The target is Csx16, a CRISPR-associated protein from Piscirickettsiaceae.

Target sequence: MSTLLVTRHVGTIDWLERQGFRVEKVLQHLDIDSVLTGDKVVGNLPIQLAAEVCEKGGRYFHLEVAVPFEYRGKELSAELLDEFNAQISEFKITRVVDGA

Starting nanobody, numbered, like the target, sequentially from the first residue shown: EVQLVESGGGLVRAGGSLRLSCAASLRGFSFNRYTVGWFRQDPGKEREFVAAILVILGFTSYPDSVKGRFTISKDNARNAVYLQMNNLKPEDTAVYYCAVAKIGSRKEEDYDYWGQGTQVTVSS

Structure prediction before any mutation:
Amino acid sequence: MSTLLVTRHVGTIDWLERQGFRVEKVLQHLDIDSVLTGDKVVGNLPIQLAAEVCEKGGRYFHLEVAVPFEYRGKELSAELLDEFNAQISEFKITRVVDGA
Amino acid sequence: EVQLVESGGGLVRAGGSLRLSCAASLRGFSFNRYTVGWFRQDPGKEREFVAAILVILGFTSYPDSVKGRFTISKDNARNAVYLQMNNLKPEDTAVYYCAVAKIGSRKEEDYDYWGQGTQVTVSS
């Protein structure tokens, strides 16, 4: 059972580490085949990939942040993540199967 | 404003155990949006960091002085945070406070809301 942080942003890593927490597994891209039952996956995955995490028995946690227009496309520091009220929420995502 | 209430303090012999509890008084308050920290204080000294939990992820942090003896945890059913203190020593005697922050650290100034404290006394 592992916690996988999927991010390309140093600010997200810094944000967690400021709280005294060690971040040991950081990935830029998730290899879905590496997700095991009980793993926690934290990030901003495309919805279909997040659904696959859940299908494999993993838990998906989404980093929510309201990014002002002038900051879109820019890397966010830990301080800006706090200023923009970054939050982590767990989602259970299931693909609806046609005809079910 | 959230108000935090600590409980579970008391007098215990060295080597014993106590379980401290932190609960919130505000209806609808959820620890899931916060880091919860425990600090302790001797009279006339600065508050000392004891433990923290980033509640939603379950990540914990401890200083070396308590690591392996103290465990911070969350009870989802009761919306409470606990500090289990085992193998207590006289130097653990202090007033213990719980506190919350959106982004916490080992520093007391990063915490926004504090409880009133509960006394823990460890006798020889």

Every structure and every binding outcome described here is computed; none has been measured in the laboratory.

The first candidate carries two mutations in CDR2, I56V and F59D, and is predicted to bind worse than the starting design, which stays the current lead. In that design the binder's I56 lies against F61 and I88 of the target, and its F59 against T3 and F21. The model gives no dependable placement for the replacements. A likely reason for the loss is that valine offers less greasy surface than isoleucine and aspartate puts a charge where an aromatic ring was, but the pair cannot be separated.

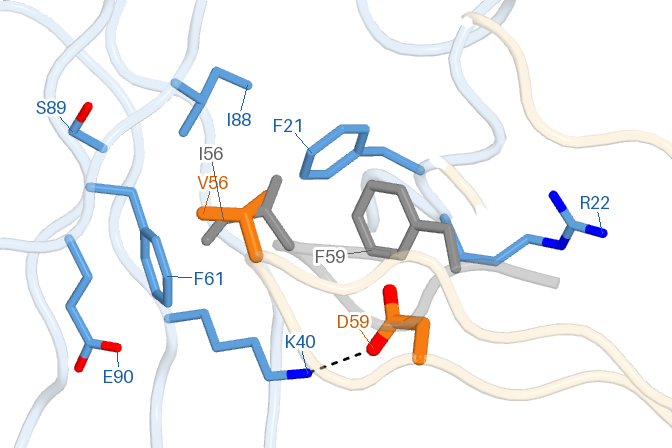
Binder mutations I56V and F59D near target residues F21, F61 and I88, with the old side chains in gray, the new ones in orange and the target's residues in blue. These views use one predicted model apiece and draw its polar contacts as dashes; a bond that most other predictions lack is treated as absent in the text.

The next candidate has a single mutation, L57M, also in CDR2. It is expected to be a weaker binder, so the current lead is unchanged. L57 does two jobs: its backbone hydrogen-bonds to the target's K40, while its side chain sits among V42, F61 and I88. Methionine is hydrophobic too, so polarity does not explain the drop; its longer, more flexible chain may fill the space less well. The modelled pose is too uncertain to check this.

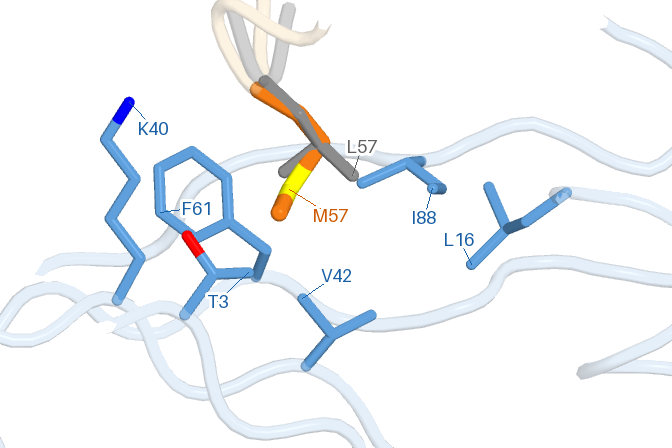
Binder mutation L57M beside target residues K40, V42, F61 and I88.

In CDR3, I103R comes next, and this candidate is predicted to bind better. It becomes the current lead. The original I103 rests on W15, Q19 and D82 of the target. The new arginine keeps the contact with W15 and forms a salt bridge with D82, and elsewhere the binder's R33 gains a hydrogen bond to S89. The probable gain is one of charge: isoleucine can only touch the acidic D82, whereas arginine can pair with it.

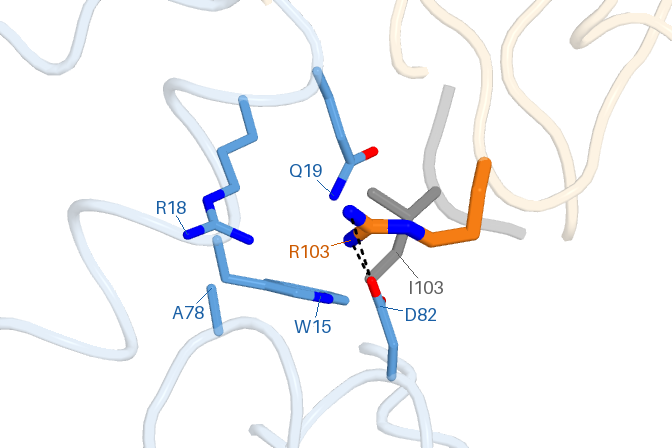
Binder mutation I103R near target residues W15, Q19 and D82.

Two mutations follow together, R33W in CDR1 and R103Q in CDR3. The candidate is expected to be a far weaker binder, and the current lead stands. Before the change, R33 hydrogen-bonds to S89 of the target, and R103 holds its salt bridge with D82. Both replacements are uncharged, so neither can form a salt bridge, which probably hurts most opposite D82. With no trustworthy pose and two changes at once, the blame cannot be divided.

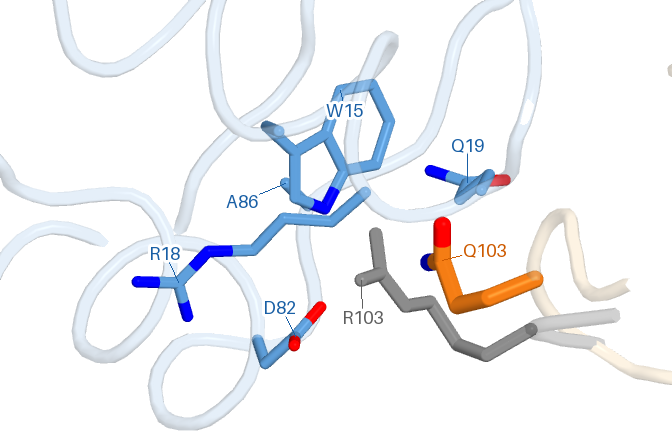
Binder mutation R103Q, laid onto the earlier design's pose, near target residues W15, Q19 and D82.

I56E and L57F are neighbors in CDR2, and the candidate combining them is predicted to bind much worse. The current lead is kept. Both positions face the target's hydrophobic F61 and I88, with L57 also reaching V42 and bonding through its backbone to K40. Glutamate would bring a negative charge to this greasy surface, a plausible cause of trouble, though the bulkier phenylalanine may contribute as well. The new contacts cannot be read with confidence.

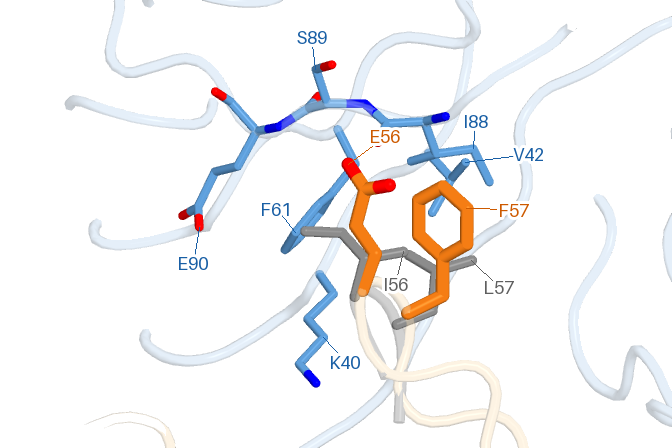
Binder mutations I56E and L57F, laid onto the earlier design's pose, near target residues K40, V42, F61 and I88.

A further CDR2 pair, G58N with S61R, gives a candidate expected to be a much weaker binder, so nothing is carried forward. G58 makes only slight contact with the target's K40. S61 matters more: its side chain hydrogen-bonds to the backbone of G20 and lies against F21. Arginine is far larger than serine and may not fit in so close a spot. That is an inference, since the model does not settle where either new side chain goes.

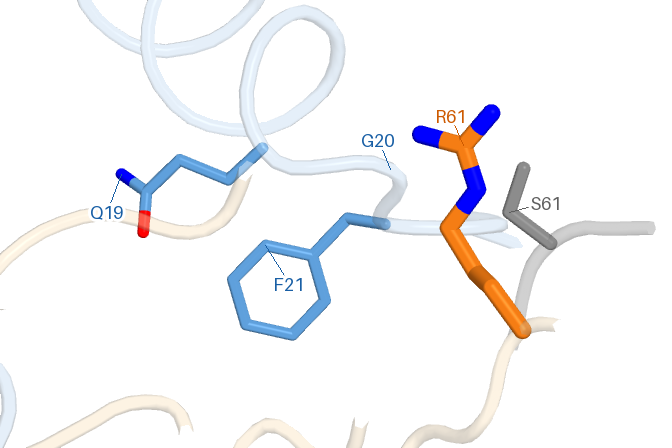
Binder mutation S61R near target residues Q19, G20 and F21.

L54E in CDR2 and S105Q in CDR3 are tried together. This candidate is predicted to bind far worse, and the current lead remains. L54 packs against the aromatic ring of the target's F21, while S105 only grazes R18 and Q19. Replacing a hydrophobic leucine with a charged glutamate probably costs the contact with F21, but the larger side chain at 105 could also be at fault, and the predicted pose is unreliable.

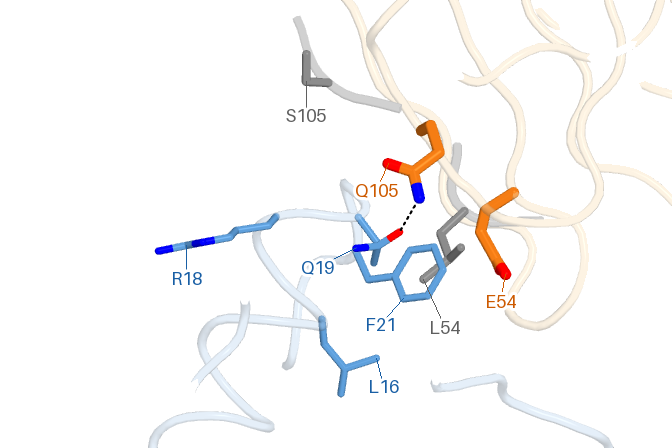
Binder mutations L54E and S105Q near target residues L16, R18, Q19 and F21.

Position 57 is tested again, alone, with L57D. The candidate is expected to be a far weaker binder, leaving the current lead in place. Here the cause must lie in this one substitution. The leucine side chain is surrounded by V42, F61 and I88 of the target, and a charged aspartate is poorly suited to such hydrophobic company. Its actual position in the complex is not predicted with confidence.

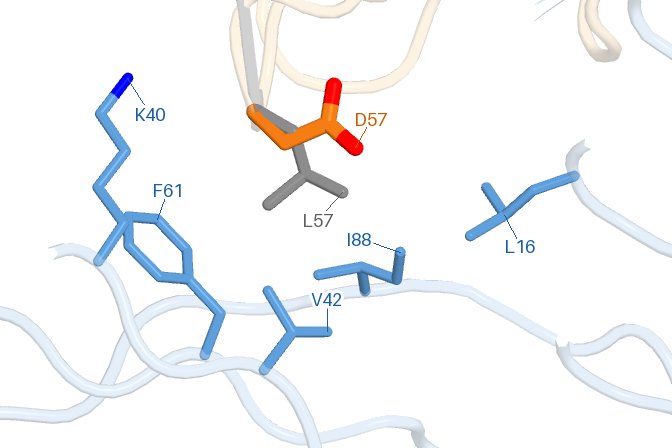
Binder mutation L57D, laid onto the earlier design's pose, near target residues K40, V42, F61 and I88.

Now G58D and F59L are introduced side by side in CDR2, and the candidate is predicted to bind better. Both mutations enter the current lead. D58 touches the target's K40 as lightly as glycine did, with no salt bridge modelled, though its negative charge may still be welcome near that lysine. L59 keeps its packing on F21 but gives up T3. Elsewhere, the binder's T35 gains contact with F21 and R103 loses its packing on W15. These mixed changes do not clearly explain the improvement.

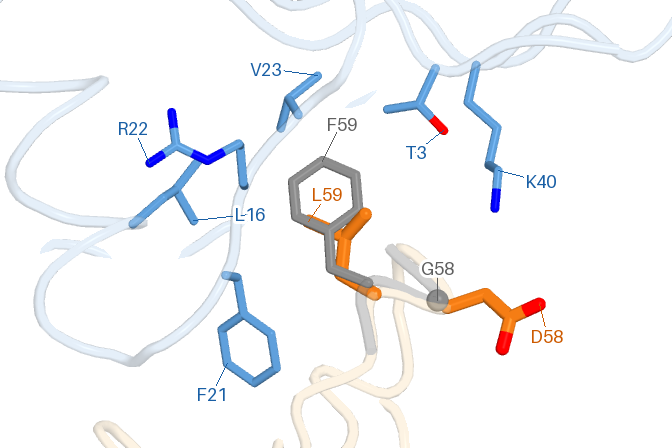
Binder mutations G58D and F59L near target residues T3, F21 and K40.

L57M returns, this time joined by L59Y. The candidate is expected to be a much weaker binder, and the current lead does not change. L57 still has its backbone bond to K40 and its hydrophobic neighbors V42, F61 and I88, while L59 packs on F21. L57M was already unfavorable by itself in an earlier background. Tyrosine adds bulk and a polar hydroxyl at 59, which may worsen matters, but no reliable pose shows how.

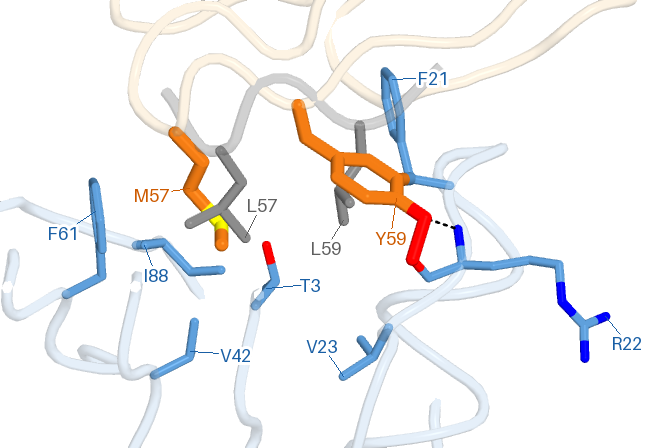
Binder mutations L57M and L59Y near target residues F21, V42, F61 and I88.

T35V in CDR1 and L54M in CDR2 make up the next candidate, which is predicted to bind better and becomes the current lead. V35 keeps T35's contact with the target's F21, and M54 touches L16 as well as F21. In CDR3, R103 gains packing on Q19 and the backbone of G104 a hydrogen bond to it, while I56 loses a contact with S89. The longer methionine probably helps by covering more hydrophobic surface, but the share owed to each mutation is unknown.

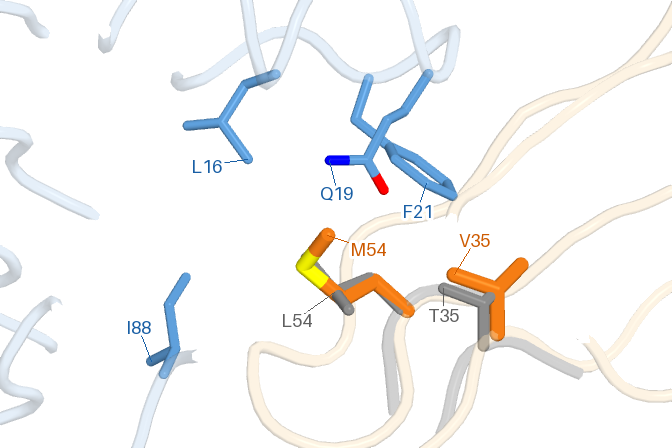
Binder mutations T35V and L54M near target residues L16, Q19 and F21.

R103L is a single mutation in CDR3, and it is expected to make a far weaker binder. The current lead is retained. R103 packs on W15, Q19 and D82 of the target, forms the salt bridge with D82 and hydrogen-bonds to the backbone of A86. Leucine keeps only the packing on Q19 and D82. With no charge and no hydrogen-bonding group in its side chain, it cannot replace the arginine's polar contacts, which likely accounts for the loss.

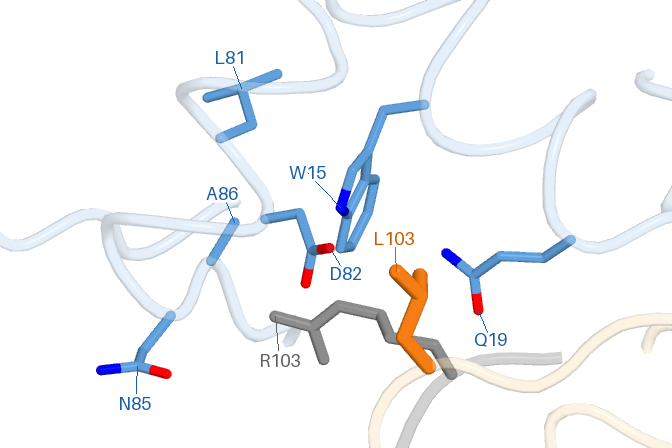
Binder mutation R103L near target residues W15, Q19, D82 and A86.

L59F restores the starting residue at 59, and G104F accompanies it in CDR3. This candidate is predicted to bind much worse, so the current lead holds. L59 packs on the target's F21, and the backbone of G104 hydrogen-bonds to Q19. Glycine has no side chain, so a large phenylalanine may well disturb that close approach. The new arrangement is not modelled reliably, and the effect of L59F alone stays unknown.

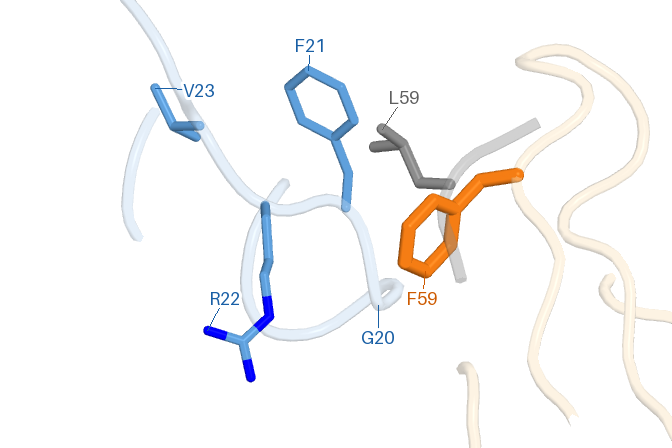
Binder mutation L59F near target residues F21, R22 and V23.

One small mutation, S105T, sits in CDR3. The candidate is expected to be a weaker binder, and the current lead is unchanged. T105 itself brushes R18 and Q19 of the target, where S105 brushed only Q19. Around it, however, R103 loses its packing on Q19 and G104 its backbone hydrogen bond to the same residue; the binder's S61 gains a contact with G20. Threonine's extra methyl group may be enough to shift the loop.

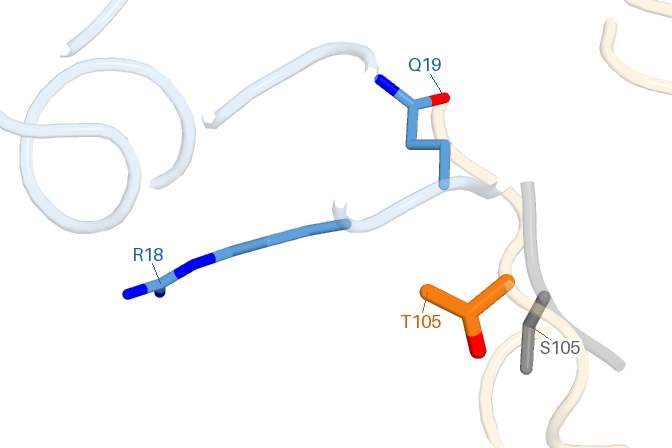
Binder mutation S105T near target residues R18 and Q19.

I53L and L59P, both in CDR2, are combined in a candidate predicted to bind far worse. Neither is kept. I53 only skims the target's F21, whereas L59 packs on it. Proline's ring makes the backbone rigid, so it may disturb the loop as well as the contact at 59. That remains an inference, as the model offers no firm pose and the two changes arrive together.

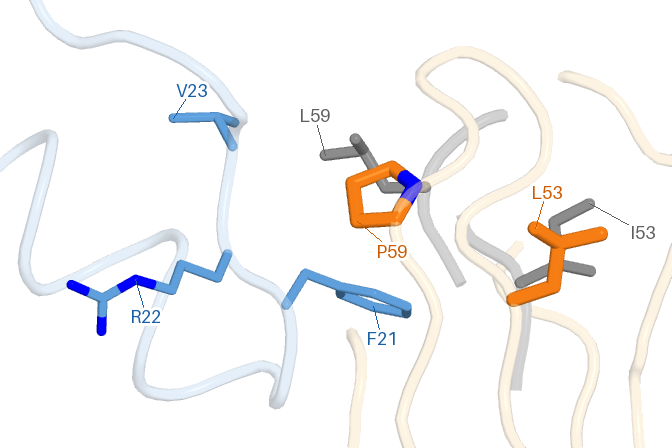
Binder mutations I53L and L59P near target residues F21, R22 and V23.

I56L in CDR2 and S105V in CDR3 come as a pair. The candidate is expected to be a much weaker binder; the current lead stays. L56 still meets the target's F61 but loses I88, while V105 gains packing on Q19 and F21. The wider interface suffers: R33 loses its hydrogen bond to Q87, A52 its contact with F21 and R103 its contact with Q19, and the binder's K74 comes near K40, where like charges should repel. Which mutation starts this is unclear.

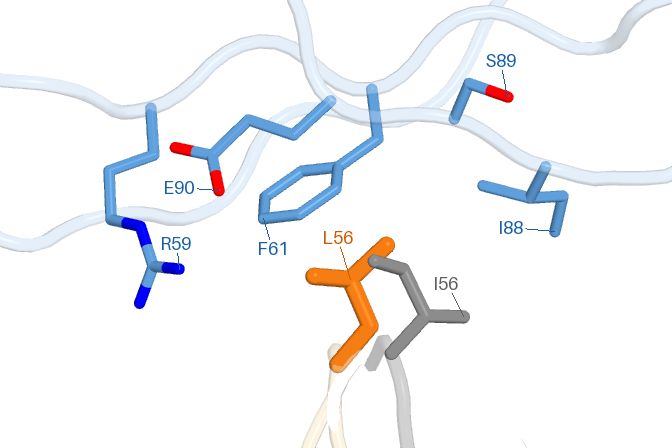
Binder mutation I56L near target residues F61, I88 and S89.

L57W stands alone, and the candidate carrying it is predicted to bind far worse. The current lead is not replaced. L57 bonds to the target's K40 through its backbone and fits among V42, F61 and I88. Tryptophan is hydrophobic but much larger than leucine, so the space is probably too small for it, though its pose is uncertain.

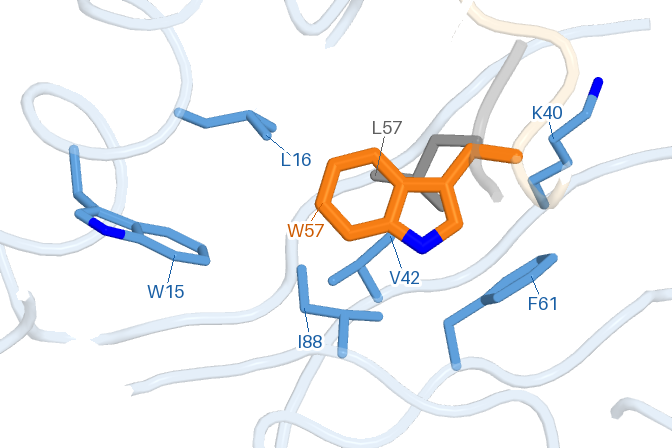
Binder mutation L57W near target residues K40, V42, F61 and I88.

L57M and R103W form another pair, and this candidate is expected to be a far weaker binder, so the current lead is kept. M57 retains every contact listed for L57: the backbone bond to K40 and the packing on V42, F61 and I88. W103 still packs on W15 and D82 and touches A86, but loses Q19, the salt bridge and the hydrogen bond to A86's backbone. The missing positive charge is the likelier cause, though L57M may add to it.

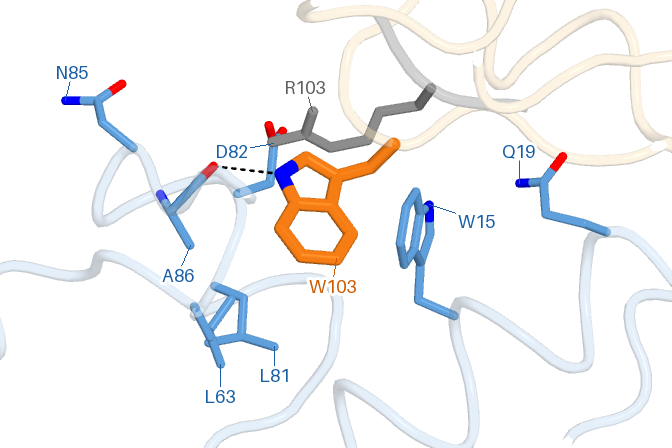
Binder mutations L57M and R103W, the view centered on position 103 and target residues W15, Q19, D82 and A86.

The best design overall is therefore the one carrying T35V, L54M, G58D, F59L and I103R, and it is predicted to bind far better than the starting nanobody.

Best design: EVQLVESGGGLVRAGGSLRLSCAASLRGFSFNRYVVGWFRQDPGKEREFVAAIMVILDLTSYPDSVKGRFTISKDNARNAVYLQMNNLKPEDTAVYYCAVAKRGSRKEEDYDYWGQGTQVTVSS

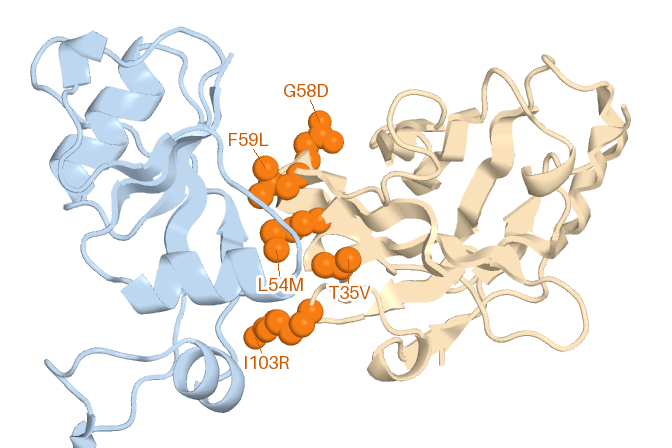
The whole complex, with the target in pale blue, the binder in pale orange and the side chains that differ from the start as orange spheres.

What the predictions favor is a binder that joins a hydrophobic CDR2 to a positively charged CDR3. The clearest lessons come from positions 57 and 103, where single mutations were tested. Position 57 wants leucine, set among the target's V42, F61 and I88: methionine alone is predicted to be worse, and aspartate and tryptophan much worse. Position 103 wants arginine, to pair with D82; isoleucine and leucine are both predicted to be inferior there, and glutamine and tryptophan also fail, though in company with other mutations.

Around F21, modest hydrophobic side chains serve well: V35, A52, M54 and L59, with M54 also reaching L16. Charged residues at 54 and 59 appear only in losing pairs, as do tyrosine and proline at 59, so the advice to avoid them is reasonable but not proven. Isoleucine at 56, against F61 and I88, carries the same caution, since valine, leucine and glutamate were each tried there only alongside another change.

Small residues appear to suit the places where the chains meet closely: S61, which bonds to the backbone of G20; G104, whose backbone bonds to Q19; and S105, where even threonine alone is predicted to weaken binding. R33 is worth keeping for its hydrogen bond to Q87. Aspartate at 58, near K40, belongs to a favorable pair, but its own contribution is unresolved.